The target is human FERM and PDZ domain-containing protein 2 (FRMPD2).

Target sequence: RDLCVVLLNGQHLEVKCDVESTVGAVFNAVTSFANLEELTYFGLAYMKSKEFFFLDSETRLCKIAPEGWREQPQKTSMNTFTLFLRIKFFVSHYGLLQHSLTRHQFYLQLRKDILEERLYCNEEILLQLGVLALQAEFGNYPKEQVESKPYFHVEDYIPASLIERMTALRVQVEVSEMHRLSSALWGEDAELKFLRVTQQLPEYGVLVHQVFSEKRRPEEEMALGICAKGVIVYEVKNNSRIAMLRFQWRETGKISTYQKKFTITSSVTGKKHTFVTDSAKTSKYLLDLCSAQHGFNAQMG

Starting nanobody, numbered sequentially along the chain: AVQLQASGGGFVQPGGSLRLSCAASGFTFSDHQMGWFRQAPGKEREFVSAISVSGNSTYYADSVKGRFTISRDNSKNTVYLQMNSLRAEDTATYYCAKEEGLKVETGTRFFDYWGQGTQVTVSS

All structures and changes in binding described here are computed predictions, not measurements.

The first trial makes the mutation F110->W in CDR3, which is predicted to hinder binding. In the starting design, F110 rests against target K254. With tryptophan, the complex cannot be modelled reliably, so the new contacts are unknown. The larger indole may not fit where a phenyl ring lies comfortably beside the lysine. The starting design remains the incumbent, the best variant so far.

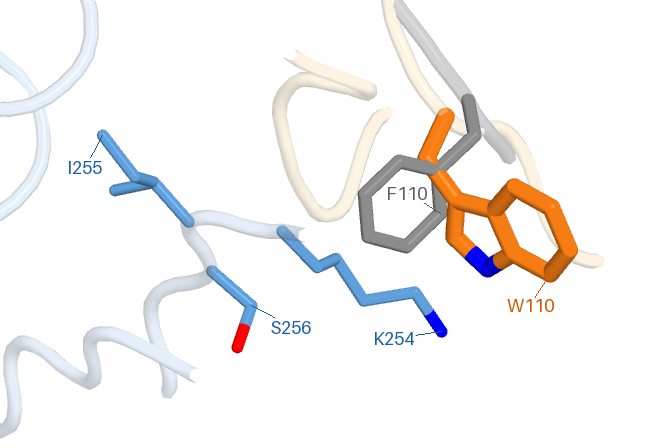
F110->W beside target K254, I255 and S256, with the old side chain in gray, the new one in orange and target residues in blue. Here and below, any dashes link polar atoms that lie close in one sampled model; the text goes by what most predictions agree on, which may be fewer bonds.

In the second trial, with R109->H in CDR3, predicted binding worsens. R109 forms a salt bridge with target D288, although it also lies near the positive charge of target K284. The histidine variant has no dependable placement. Histidine is shorter and mostly uncharged at neutral pH, so losing the salt bridge probably costs more than any relief of repulsion repays. R109 is retained.

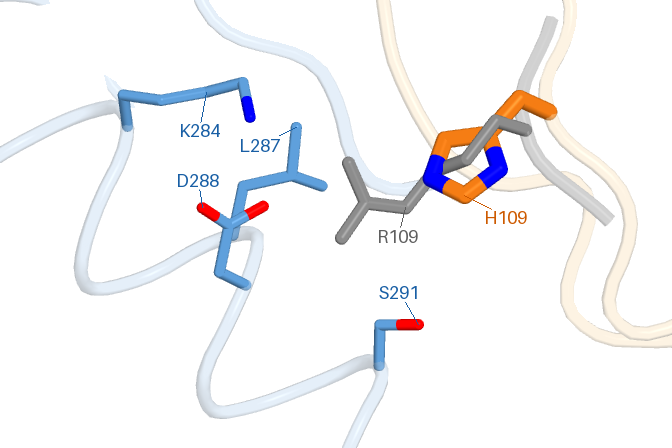
R109->H with target K284, L287, D288 and S291.

The third trial introduces N56->Y in CDR2, which in the model seems to disfavor complex formation relative to the incumbent. Binder N56 only grazes target E58, and the position of the tyrosine is uncertain. Since asparagine has little contact to lose, the penalty may come from accommodating a bulky ring in this loop. The mutation is discarded.

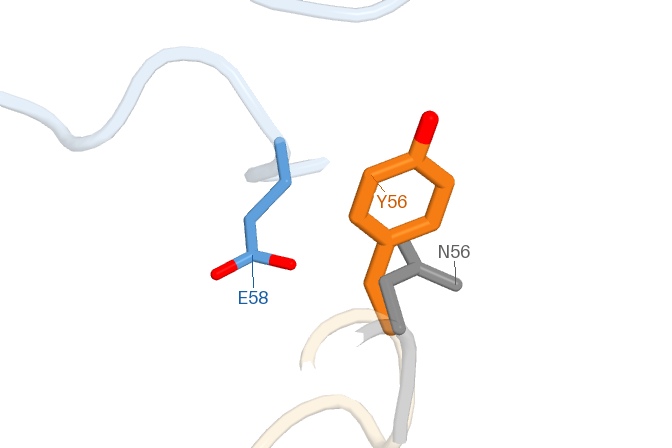
N56->Y shown with target E58.

The fourth trial makes N56->G at the same position, and for this binder it is predicted to help binding. Glycine, like asparagine, has only marginal contact with target E58, so the contacts do not explain the gain. Taken with the tyrosine result, it suggests that the loop benefits from less bulk or from backbone angles that glycine adopts easily. The G56 variant becomes the incumbent.

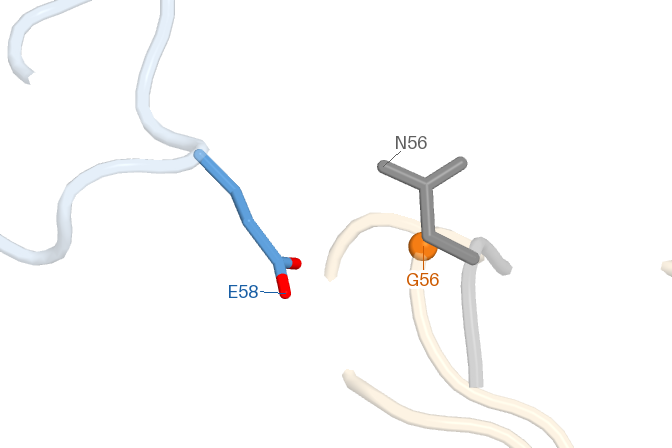
N56->G shown with target E58.

The fifth trial pairs H32->D in CDR1 with S52->K in CDR2, and computed binding worsens sharply. In the incumbent, H32 lies against target K284, while S52 just reaches target E58. Each new charge looks complementary to its neighbor, yet no convincing bound arrangement emerges. Opposite charges need suitable geometry to repay the cost of shedding water, which may be lacking here. Neither mutation can be blamed individually, and both are dropped.

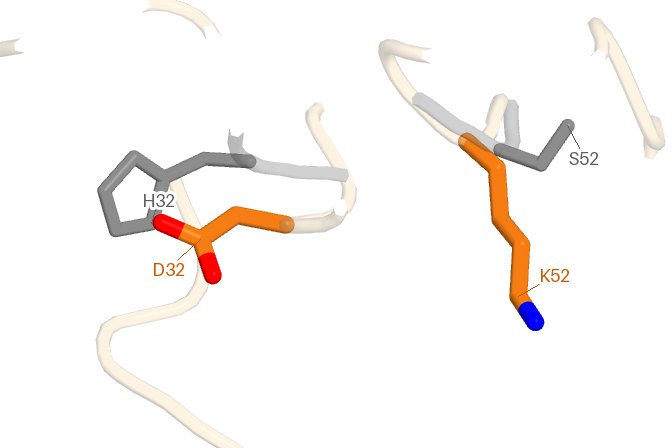
H32->D and S52->K, with the old binder superimposed on the new pose and no target residue near enough to draw.

The sixth trial combines H32->W with V53->Y in CDR2, a pair predicted to strongly disfavor complex formation. Both original residues are near target K284, H32 pressing against it and V53 only brushing it. The model cannot place the double mutant with any certainty. Two enlarged side chains could crowd this region, but their effects are not separated here. The incumbent stands.

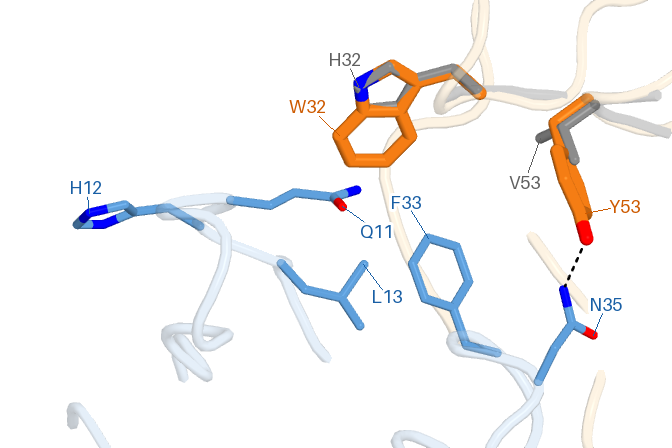
H32->W and V53->Y, with the old binder superimposed on the new pose and target Q11, H12, L13, F33 and N35 drawn.

In the seventh trial, the CDR3 mutations E99->Y and L102->V are together expected to hinder binding severely. E99 forms a salt bridge with target K284, while L102 contacts target S291 and shares a backbone hydrogen bond with target I255. No trustworthy structure shows what replaces these interactions. Tyrosine removes the charge and valine shortens the hydrophobic reach, so either or both could be responsible. Neither is kept.

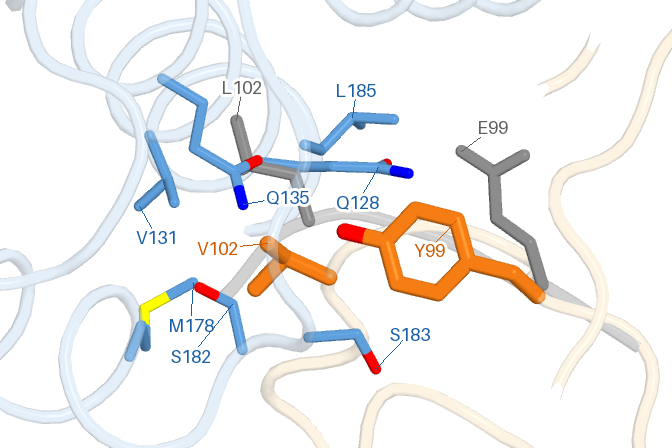
E99->Y and L102->V, with the old binder superimposed on the new pose and target residues including Q128, V131, Q135 and M178 drawn.

With H32->Y and L102->Y in the eighth trial, predicted binding improves greatly. Y32 lies against target K284, as histidine does. Y102 preserves the backbone hydrogen bond to target I255 and the contact with S291, but also reaches L287 and H294 on the target helix and hydrogen bonds to H294. Elsewhere, binder D31 gains a salt bridge with target K63, a contact that comes and goes between models. Binder V104 loses its packing with target I255 and its backbone hydrogen bond to H294.

Tyrosine plausibly suits position 102 because its ring spans successive helical turns while its hydroxyl offers a polar partner. The contribution of Y32 is not isolated, however, so the gain belongs to the pair. Both mutations enter the incumbent.

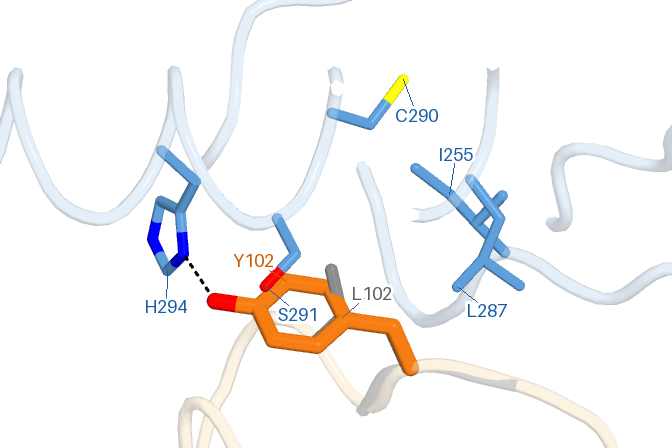
L102->Y among target I255, L287, C290, S291 and H294.

The ninth trial, S54->N in CDR2, seems to leave modelled complex formation unaffected. Serine both hydrogen bonds to target E58 and fits against it. Asparagine keeps the hydrogen bond without the packing, and the salt bridge from binder D31 to target K63 disappears. A small hydrogen bond donor of either kind appears adequate beside this carboxylate. The incumbent keeps S54.

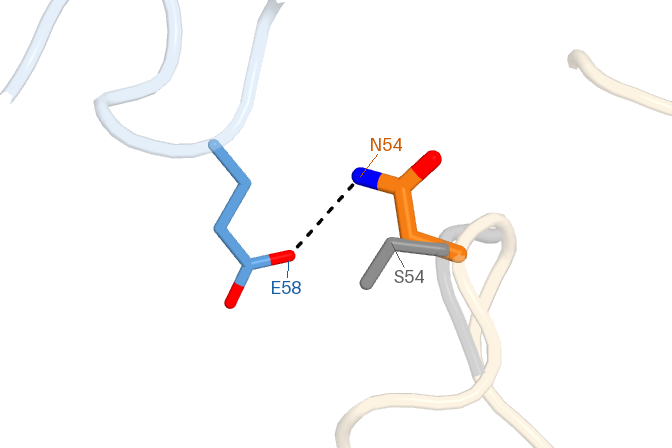
S54->N beside target E58.

The tenth trial makes V53->Y alone, which for this binder is predicted to be binding-neutral. V53 has no persistent target contact in the incumbent. Tyrosine lies against target D56 and hydrogen bonds to D56 and T59, including the T59 backbone. These gains may be offset by losses, since binder D31 gives up its backbone hydrogen bond to target K284 and binder S54 no longer packs against target E58. The result points toward H32->W, or the combination, as the difficulty in the sixth trial, although the surrounding sequence now differs. Tyrosine is not adopted.

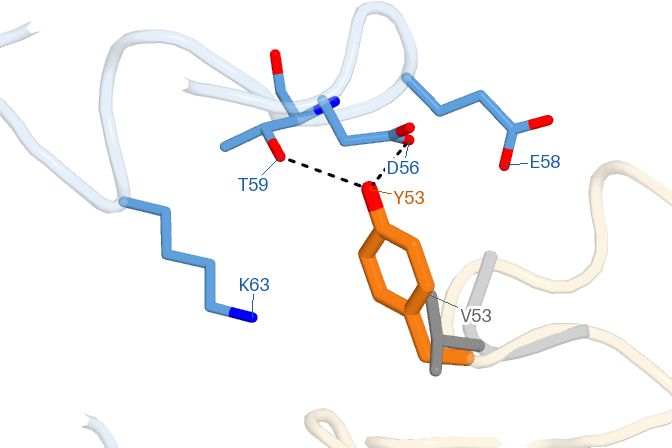
V53->Y with target D56, E58, T59 and K63.

With V53->W in the eleventh trial, computed binding improves. Where valine makes no lasting contact, tryptophan lies across target D56 and E58 and hydrogen bonds to D56. The indole offers a broad surface and an NH donor, both suited to this acidic loop. Unlike tyrosine, it costs no neighboring contacts, which may be why only this aromatic brings a net gain. W53 is carried forward.

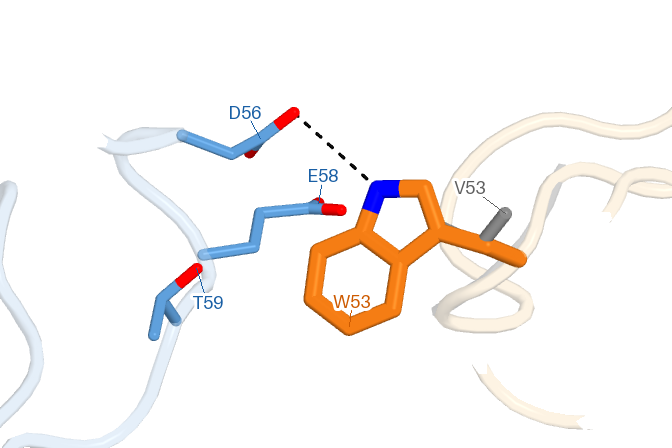
V53->W with target D56, E58 and T59.

The twelfth trial introduces E99->Q, which relative to the incumbent is predicted to strongly disfavor complex formation. Binder E99 pairs with target K284 but also sits near the like charge of target D288. Glutamine keeps roughly the same size without the charge, and the variant yields no reliable complex. This conservative change suggests that the salt bridge far outweighs the nearby repulsion. E99 stays.

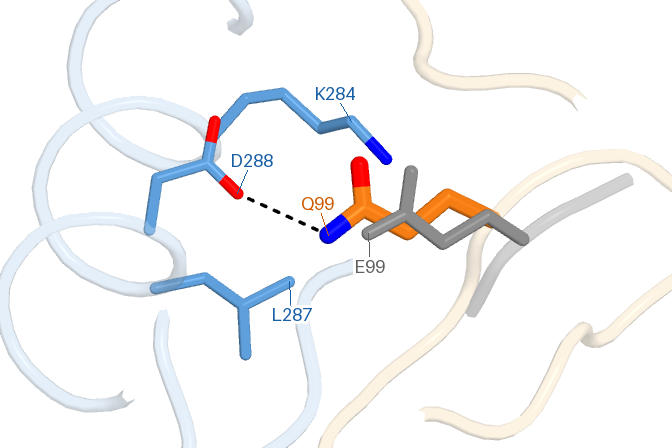
E99->Q with target K284, L287 and D288.

In the thirteenth trial, E99->H is expected to hinder binding severely. Histidine cannot supply the negative charge that glutamate presents to target K284, and its own contacts remain unresolved. Tyrosine, glutamine and histidine differ in shape, but each removes that charge and each accompanies a large predicted loss, although tyrosine appears only alongside another mutation. The incumbent is unchanged.

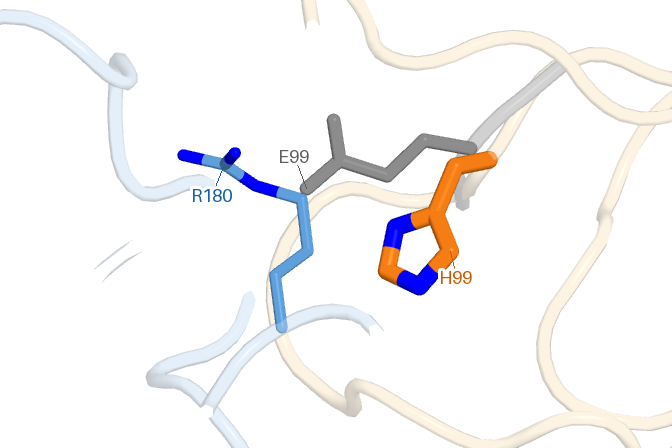
E99->H, with the old binder superimposed on the new pose and target R180 drawn.

With V104->L in CDR3 in the fourteenth trial, predicted binding holds. Valine nestles among target W249, T252, G253 and H294 and makes a backbone hydrogen bond with G253. Leucine preserves all of this and also reaches target K254 and I255. The wider contact brings no clear advantage, perhaps because valine already covers the useful hydrophobic surface. V104 is retained.

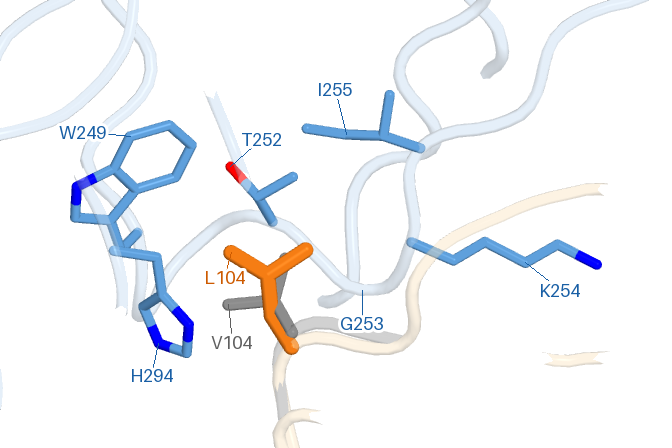
V104->L among target W249, T252, G253, K254, I255 and H294.

The best design overall is that of the eleventh trial, carrying H32->Y, V53->W, N56->G and L102->Y. It is predicted to bind far better than the starting nanobody, and its interface is modelled with confidence.

Final sequence: AVQLQASGGGFVQPGGSLRLSCAASGFTFSDYQMGWFRQAPGKEREFVSAISWSGGSTYYADSVKGRFTISRDNSKNTVYLQMNSLRAEDTATYYCAKEEGYKVETGTRFFDYWGQGTQVTVSS

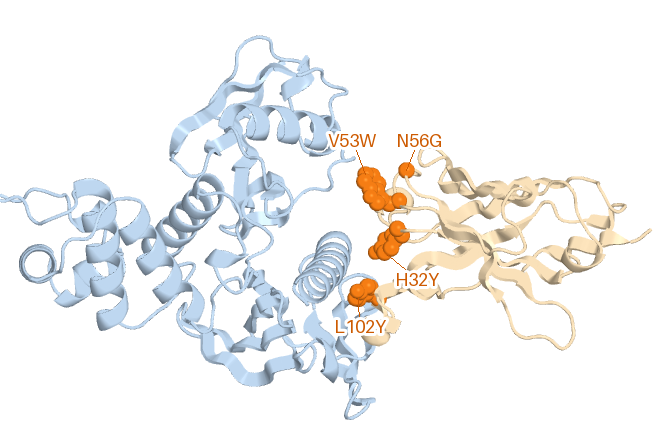
The whole final complex, with the target in pale blue, the binder in pale orange and side chains that differ from the start as orange spheres.

Against FRMPD2, the predictions favor a binder whose CDR3 runs along a target strand while its side chains engage the adjacent helix. The backbones of binder E100, Y102 and V104 pair with target T257, I255 and G253, respectively. The clearest side-chain preference is for a negative charge at binder position 99, facing target K284, complemented by arginine at 109, facing target D288. Tyrosines at binder positions 32 and 102 are favored as a pair, the former against target K284 and the latter along L287, S291 and H294. Binder position 104 accepts valine or leucine, and 110 prefers phenylalanine to tryptophan.

At the target's acidic loop around D56 and E58, the predictions favor tryptophan at binder position 53, a small hydrogen bond donor at 54 and glycine at 56. They argue against removing the charge at binder position 99 or 109 and against adding bulk at 56 or 110. They also disfavor D32 combined with K52, and W32 combined with Y53. Apparent charge complementarity and extra contacts do not by themselves raise predicted affinity, so each new interaction is best weighed against those it displaces.